A phenylalanine on a loop of bacterial ribosome-binding factor A is the landmark of this site: both ends of our 63-residue, two-helix minibinder gather around its ring. The rest of the binder reaches across the neighbouring strand and helices.

Target sequence: MSQGSRRERVADLLRSELSELLTRTVKDPGLGFVTLTRVDLTADLQHARVYYTCIGDQQACQNSAKALERAAPFLRRQIGKRLHLKRIPELRFNFDESIGHHERIQELLDGLGLSAQANQATLNDDDAE

Starting binder: SAIDESAAHIRELQEQEFLLKRALRQLKRQGSSDELIREVEFYIRETKFDIRQNVAQYIVAQQ

Backbone model:
């Protein structure tokens, strides 16, 4: 039942540290606006799948994917310096295809009557009272 | 531009967070299942994380 909680905490730490490195340290001009969504760490800690989304057209996202691939060895070394892991996992970046979350969120909001037209929530201050 | 698209995306995420918080209150008032409530709470946390990351990137891109 509580299996994977240590692995989950390490994965969350990796997500946070990698996000900071990508934002503040990686200076690859091909890297666009990228957000890390989750990290899947194998049980033996040898591989980490880092999922991401990007902003931009297909070319911008392809450029970011290539920039992430180029940055992976550097990021792995930086993670090794910041974390006291016995083995530093190899990093593999995968575009996050969690379209299901977006679709599920829209389905849920629509079912509750919170559509785009209802987005005029500034006209509805009931919660502030 | 990519910067303009980033700003628009942040506004979309902020709107999503707002609507999800309203959804959470409505689900709690109508006595919805704990499972559904926890699912919405999860989406709120993920949306907040996405906002923070996108805002950080937007600010860095402005420099």
């Amino acid at each position: 039942m509580s299996q994977g909680s240590r692995r989950e905490r390490v994965a969350d730490l990796l997500r946070s540290e990698l996000s900071e490195l990508l934002t503040r340290t990686v200076k690859d001009p091909g890297l666009g606006f990228v957000t890390l969504t989750r990290v899947d760490l194998t049980a033996d800690l040898q591989h980490a799948r880092v999922y991401y989304t990007c902003i931009g057209d297909q070319q911008a996202c392809q450029n970011s994917a290539k920039a992430l691939e180029r940055a992976a060895p550097f990021l792995r070394r930086q993670i090794g310096k910041r974390l006291h892991l016995k083995r530093i996992p190899e990093l593999r970046f995968n575009f996050d295809e969690s379209i299901g979350h977006h679709e599920r969120i829209q389905e849920l909001l629509d079912g509750l009557g919170l559509s785009a037209q209802a987005n005029q929530a500034t006209l509805n201050d009931d919660d502030a009272e | 531009s990519a910067i303009d698209e980033s700003a628009a995306h942040i506004r979309e995420l902020q709107e999503q967070e707002f609507l999800l918080k309203r959804a959470l209150r409505q689900l709690k008032r109508q006595g919805s299942s704990d499972e559904l409530i926890r699912e919405v709470e999860f989406y709120i946390r993920e949306t907040k994380f996405d906002i923070r990351q996108n805002v950080a990137q937007y600010i860095v891109a402005q420099q």

All structures and outcomes here are computed, so treat them as plausible predictions that nobody has measured. Every swap is in the binder, and each mutant is built on and compared with the current lead, initially the starting design.

## Mutant 1: position 49

p.Phe49Glu puts an acid in place of a helix 2 ring that lies against target Arg15. Per the model, binding moves downward relative to the current lead. The mutant has no reliable placement, so its contacts are unknown. Glutamate looks a natural partner for arginine, but I suspect the broad face of the ring is worth more here than a charge.

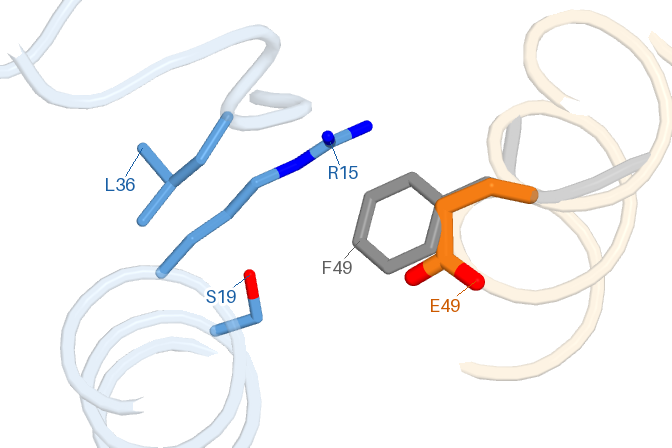
p.Phe49Glu overlaid on the earlier pose near target Arg15, Ser19 and Leu36, with the old side chain gray, the new one orange and target residues blue. Dashes in these pictures mark polar contacts in a single prediction; a bond that most other predictions lack is treated as absent in the text.

## Mutant 2: positions 27 and 46

p.Leu27Ile + p.Glu46Asp reshapes a leucine touching target Leu112 and shortens an acid salt-bridged to target Arg15. Applied to the current lead, the pair is predicted to disfavor binding. No trustworthy geometry emerges. Aspartate may fall short of the arginine, or the β-branched isoleucine may fit poorly; we cannot separate the two.

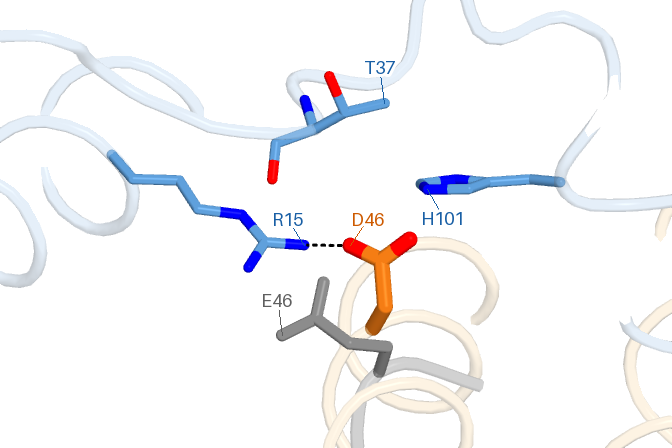
p.Glu46Asp with target Arg15, Thr37 and His101.

## Mutant 3: positions 15 and 61

In p.Glu15Tyr + p.Ala61Leu, the outgoing glutamate grazes target Asn119 and the alanine sits against target Phe33. Checked in silico, this looks like a downgrade. The binder's position is uncertain. Leucine could crowd the ring where a methyl group fits, though either swap might be responsible.

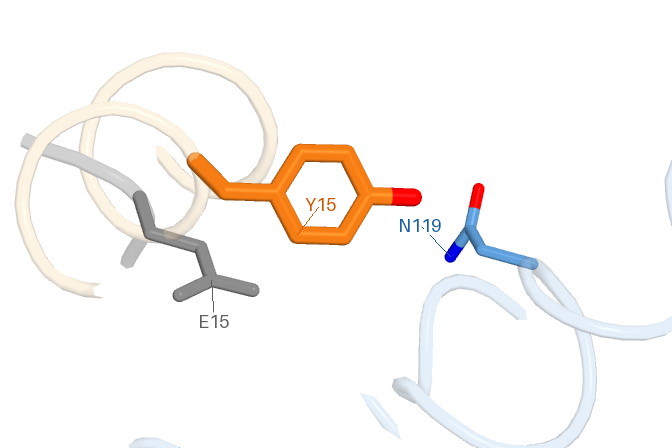
p.Glu15Tyr beside target Asn119.

## Mutant 4: positions 6 and 43

p.Ser6Thr + p.Tyr43Phe alters a serine on target Phe33 and a tyrosine nestled among target His101, Arg104 and Ile105. The computed outcome is a less stable complex, with no dependable structure to inspect. Threonine is an awkward helix residue, and the tyrosine hydroxyl may suit its partly polar surroundings, so both swaps are suspects.

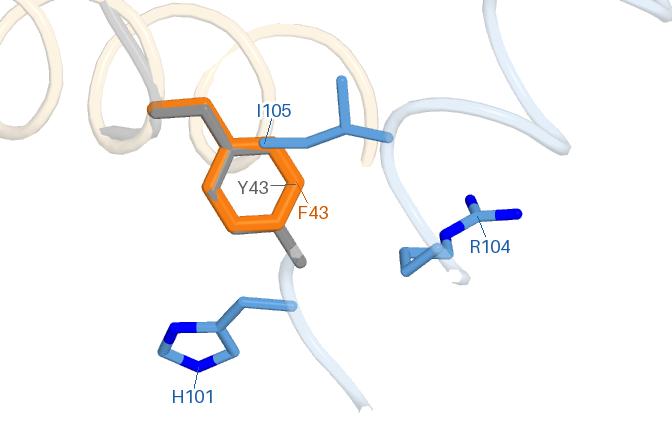
p.Tyr43Phe superposed on the earlier pose, with target His101, Arg104 and Ile105.

## Mutant 5: position 2

p.Ala2Arg replaces a small residue at the start of helix 1 that also touches target Phe33. In this mutant, the binder's predicted hold on the target is weaker. Its contacts are unresolved, but a long, charged side chain is presumably a poor substitute in this nonpolar cluster.

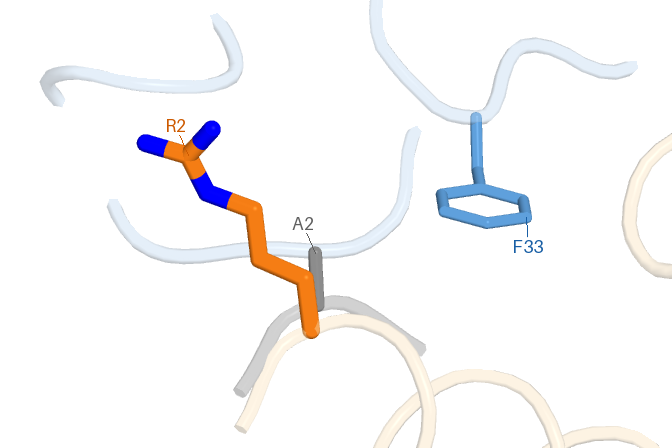
p.Ala2Arg laid over the earlier pose beside target Phe33.

## Mutant 6: positions 15 and 48

p.Glu15Tyr + p.Lys48Arg revisits the glutamate brushing target Asn119, now together with a lysine that has no lasting target contact. Per the model, binding moves upward, and this becomes the current lead.

Neither new residue engages the target steadily, so the contacts do not explain the gain. Since binder Tyr15 is acceptable here, suspicion in mutant 3 shifts toward p.Ala61Leu.

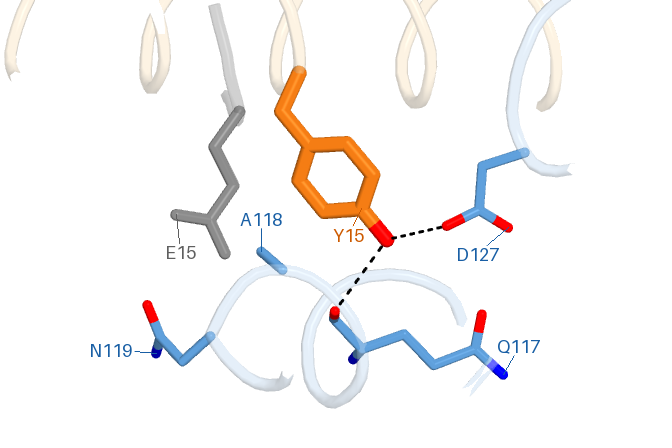
p.Glu15Tyr with target Gln117, Ala118, Asn119 and Asp127.

## Mutant 7: positions 18 and 49

p.Phe18Ile + p.Phe49Glu removes two rings, the first resting on target Glu129 and the second on target Arg15 and Ser16. Applied to the current lead, the pair strongly disfavors modelled binding, and no clear docking survives. The swap at 49 was already harmful alone and probably contributes again; the share of position 18 is unknown.

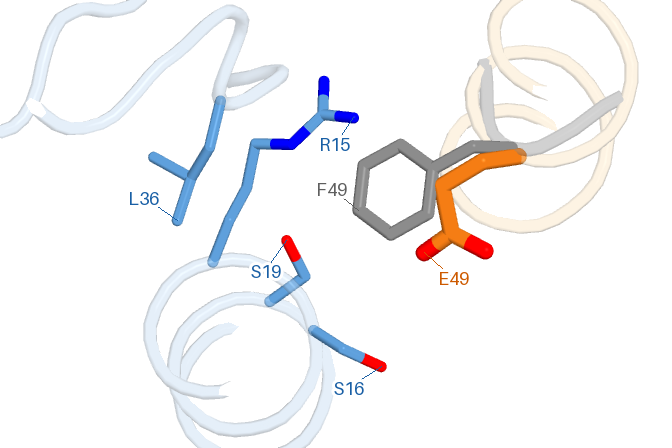
p.Phe49Glu mapped onto the earlier pose, with target Arg15, Ser16, Ser19 and Leu36.

## Mutant 8: position 60

p.Val60Ile adds one carbon to a valine that just reaches target Thr23. Checked in silico, it looks like a major downgrade. The model cannot place the mutant with confidence. Space may be tight near the end of helix 2, but so faint a contact hardly explains so large a loss.

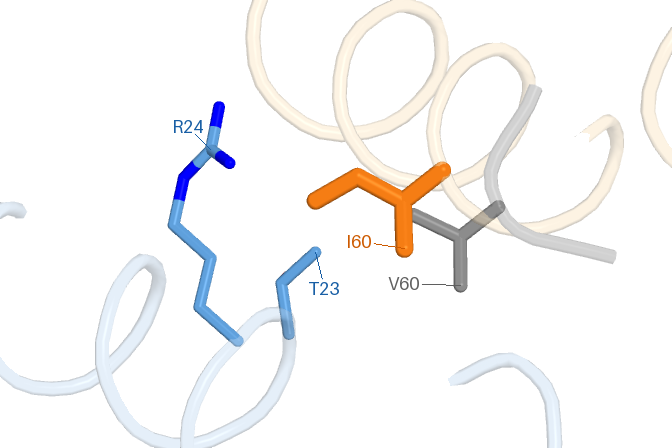
p.Val60Ile near target Thr23 and Arg24.

## Mutant 9: positions 4 and 22

p.Asp4Glu + p.Arg22Ile lengthens an acid with no regular target partner and replaces an arginine lying along target Leu114. The predicted outcome is a greatly destabilized complex of uncertain arrangement. Arginine's long aliphatic stem may reach a leucine that isoleucine cannot, although the swap at 4 is not cleared.

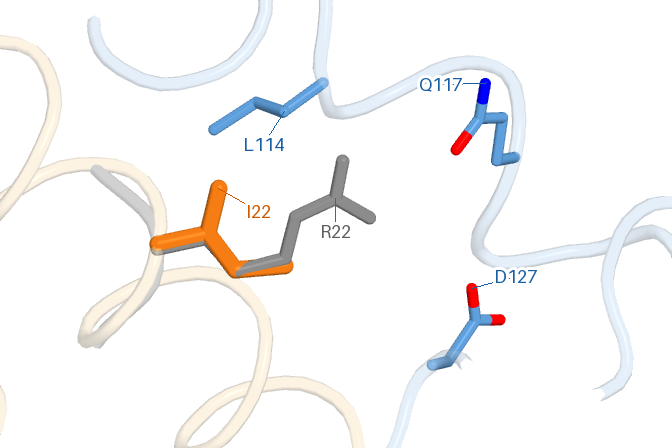
p.Arg22Ile overlaid on the earlier pose, with target Leu114, Gln117 and Asp127.

## Mutant 10: positions 39 and 46

p.Glu39Gln + p.Glu46Asp neutralizes the salt-bridge partner of target Arg104 and shortens that of target Arg15. The binder's computed hold is far weaker, with no credible bound structure. Both ion pairs may suffer. This is the second loss involving aspartate at 46, which suggests, without isolating it, that reach matters there.

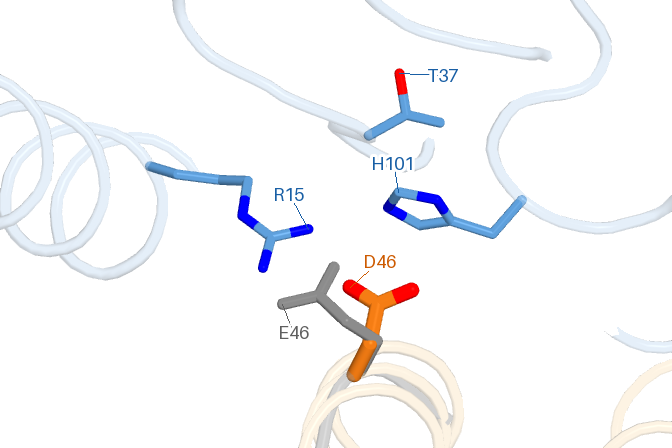
p.Glu46Asp superposed on the earlier pose, with target Arg15, Thr37 and His101.

## Mutant 11: position 6

p.Ser6Leu puts a larger, nonpolar side chain where serine meets target Phe33. Per the model, binding moves upward, and the swap joins the current lead.

Binder Leu6 contacts both Phe33 and Ile55 of the target, and further along helix 1, binder Leu19 regains its contact with target Leu114. Leucine probably fills out the hydrophobic patch while favoring the helix, neither of which the threonine of mutant 4 would do as well.

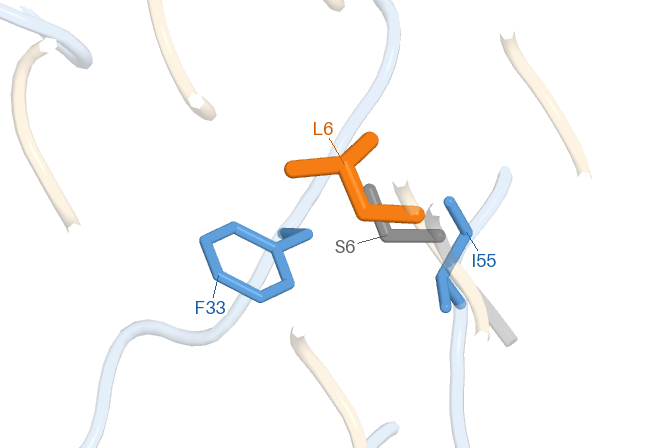
p.Ser6Leu with target Phe33 and Ile55.

## Mutant 12: positions 3 and 39

p.Ile3Ala + p.Glu39Asp trims an isoleucine that now only skims target Phe33, and a glutamate that leans on and ion-pairs with target Arg104. Applied to the current lead, the pair is expected to disfavor binding heavily. The new contacts cannot be read. Lost nonpolar cover, or aspartate's short reach and low helix propensity, could each contribute.

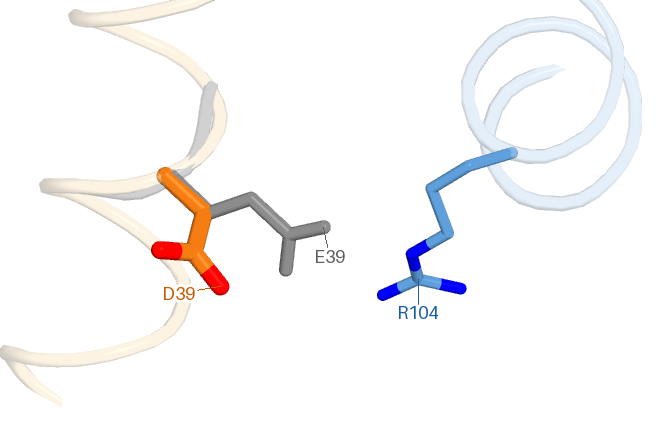
p.Glu39Asp laid over the earlier pose beside target Arg104.

## Mutant 13: position 56

p.Ala56Leu enlarges an alanine in glancing contact with target Thr23 and Arg24. Checked in silico, it looks like a wash, and it is not kept. The leucine does settle against both residues, but binder Leu19 loses target Leu114, so a local gain may be offset elsewhere.

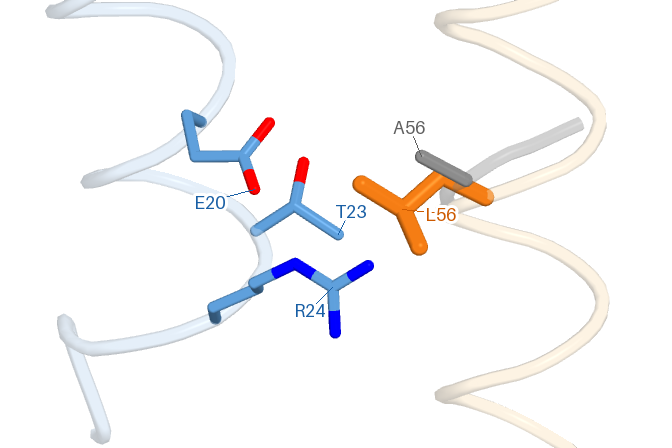
p.Ala56Leu with target Glu20, Thr23 and Arg24.

## Mutant 14: position 57

p.Gln57Lys replaces a glutamine that fits against target Thr23 and Phe33 and hydrogen-bonds to the backbone of target Val34. The modelled outcome is a severely destabilized complex with no well-defined binding mode. A neutral amide can both donate and accept hydrogen bonds at a strand edge. Lysine only donates, and would probably pay for partly burying its charge.

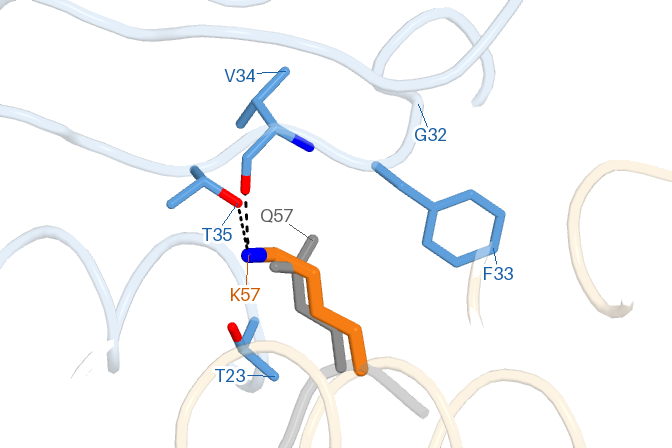
p.Gln57Lys among target Thr23, Phe33, Val34 and Thr35.

## Mutant 15: positions 50 and 53

p.Asp50Phe + p.Gln53Thr changes two polar residues in helix 2. The aspartate forms a salt bridge with target Arg15. The glutamine touches target Ser19 and Thr35, and hydrogen-bonds to that serine and the backbone of target Leu36. In this mutant, the binder's predicted hold is stronger, and both swaps enter the current lead.

Binder Phe50 lies across target Thr35 and Thr37, while binder Thr53 only grazes target Ser19. Threonines offer methyl groups as well as hydroxyls, and covering them with a ring may be worth more than polar bonds that compete with water. Neither swap is tested alone, so the credit stays with the pair.

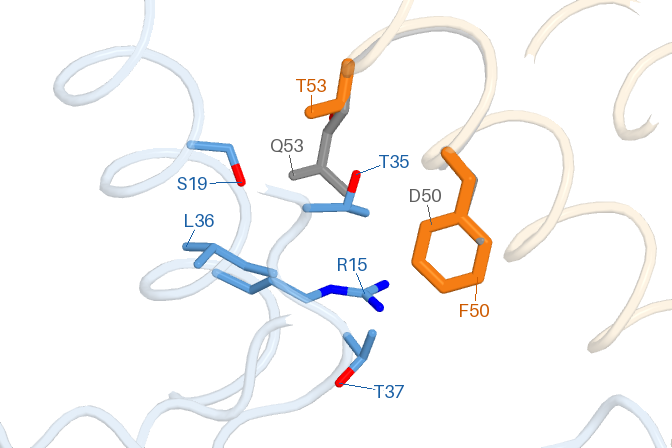
p.Asp50Phe + p.Gln53Thr with target Arg15, Ser19, Thr35, Leu36 and Thr37.

## Mutant 16: positions 5 and 54

In p.Glu5Arg + p.Asn54Pro, the outgoing glutamate rests on target Ile55 and hydrogen-bonds to the backbone of target Gly56, while the asparagine hydrogen-bonds to target Thr35. Per the model, binding moves sharply downward, and the placement becomes unreliable. Proline within helix 2 is my first suspect, since it disrupts helical hydrogen bonding, but the charge reversal may hurt too.

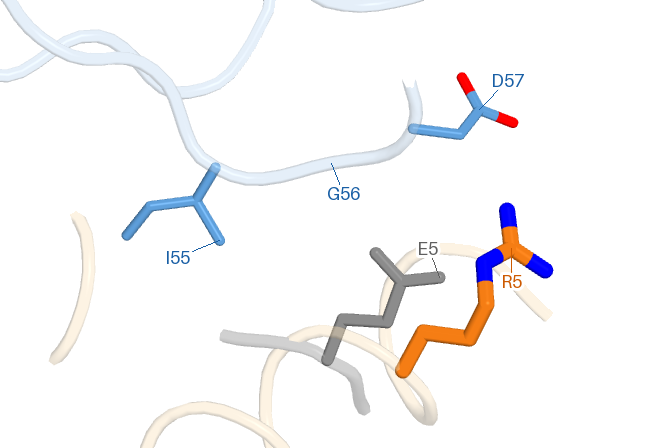
p.Glu5Arg beside target Ile55, Gly56 and Asp57.

## Mutant 17: positions 2 and 39

p.Ala2Leu + p.Glu39Trp enlarges the alanine on target Phe33 and replaces the acid paired with target Arg104. Applied to the current lead, the pair is about neutral for predicted binding and is not carried forward.

Binder Leu2 reaches target Phe33 and Ile55, while Trp39 finds no steady partner. Binder Gln16 and Thr47 gain hydrogen bonds to target His102 and His101, respectively, and binder Tyr43 picks up target Leu108. In exchange, binder Glu5 loses its bond to the target Gly56 backbone, and binder Arg22 and Gln26 let go of target Leu114 and Leu112. These changes seem to cancel, so the Arg104 salt bridge appears dispensable in at least this setting.

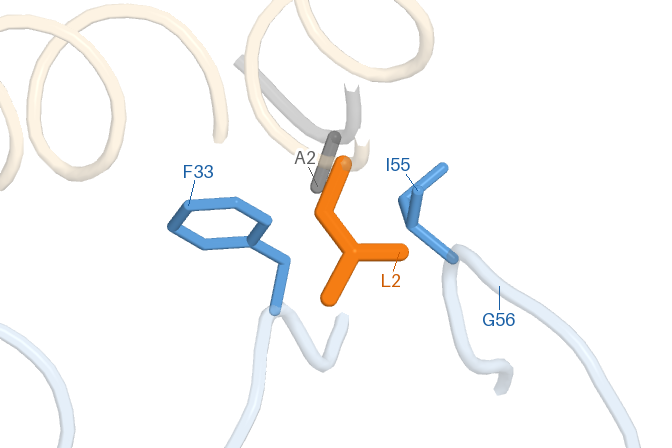
p.Ala2Leu with target Phe33, Ile55 and Gly56.

## The final design

The best design is mutant 15, which carries p.Ser6Leu + p.Glu15Tyr + p.Lys48Arg + p.Asp50Phe + p.Gln53Thr. It is predicted to bind far better than the start, with a confidently modelled interface. In this structure, binder Tyr15 hydrogen-bonds to target Asn119, and binder Leu6 keeps target Phe33 as its steady partner.

Final sequence: SAIDELAAHIRELQYQEFLLKRALRQLKRQGSSDELIREVEFYIRETRFFIRTNVAQYIVAQQ

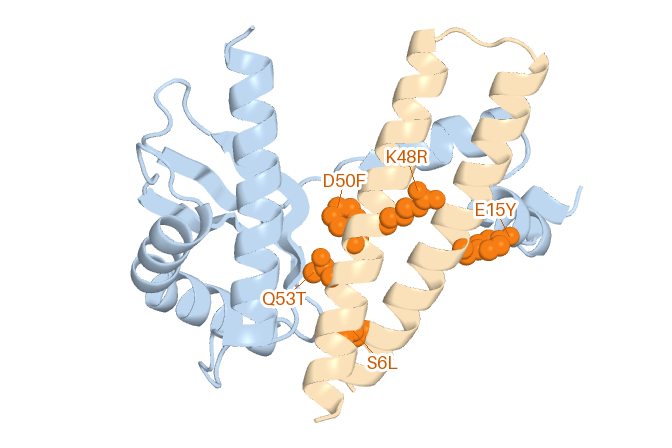
The final complex, with the target pale blue, the binder pale orange and side chains changed from the start as orange spheres.

## What this target wants

The predictions favor nonpolar cover around target Phe33, supplied by binder positions 2, 3, 6 and 61, with leucine at 6 the one improvement shown in isolation. Along the target strand, they favor neutral amides at binder 54 and 57 for hydrogen bonding, and phenylalanine at 50, accompanied by threonine at 53. Target Arg15 is best served by a ring at binder 49 and, probably, a full-length glutamate at 46.

Across target His101 to Leu114, the favored design packs rings at binder 42 and 43, aliphatic residues at 19, 27 and 40, and long side chains at 16, 22 and 26. Glutamate at binder 39 suits target Arg104 but may be negotiable.

The clearest binder swaps to avoid are arginine at 2, glutamate at 49, lysine at 57 and isoleucine at 60, each predicted to weaken binding alone. Paired swaps also cast doubt on aspartate at 39 or 46, isoleucine at 22, proline at 54 and leucine at 61. Extra bulk, as at 56, brings no predicted benefit when contacts slip elsewhere, so judge each swap across the whole interface.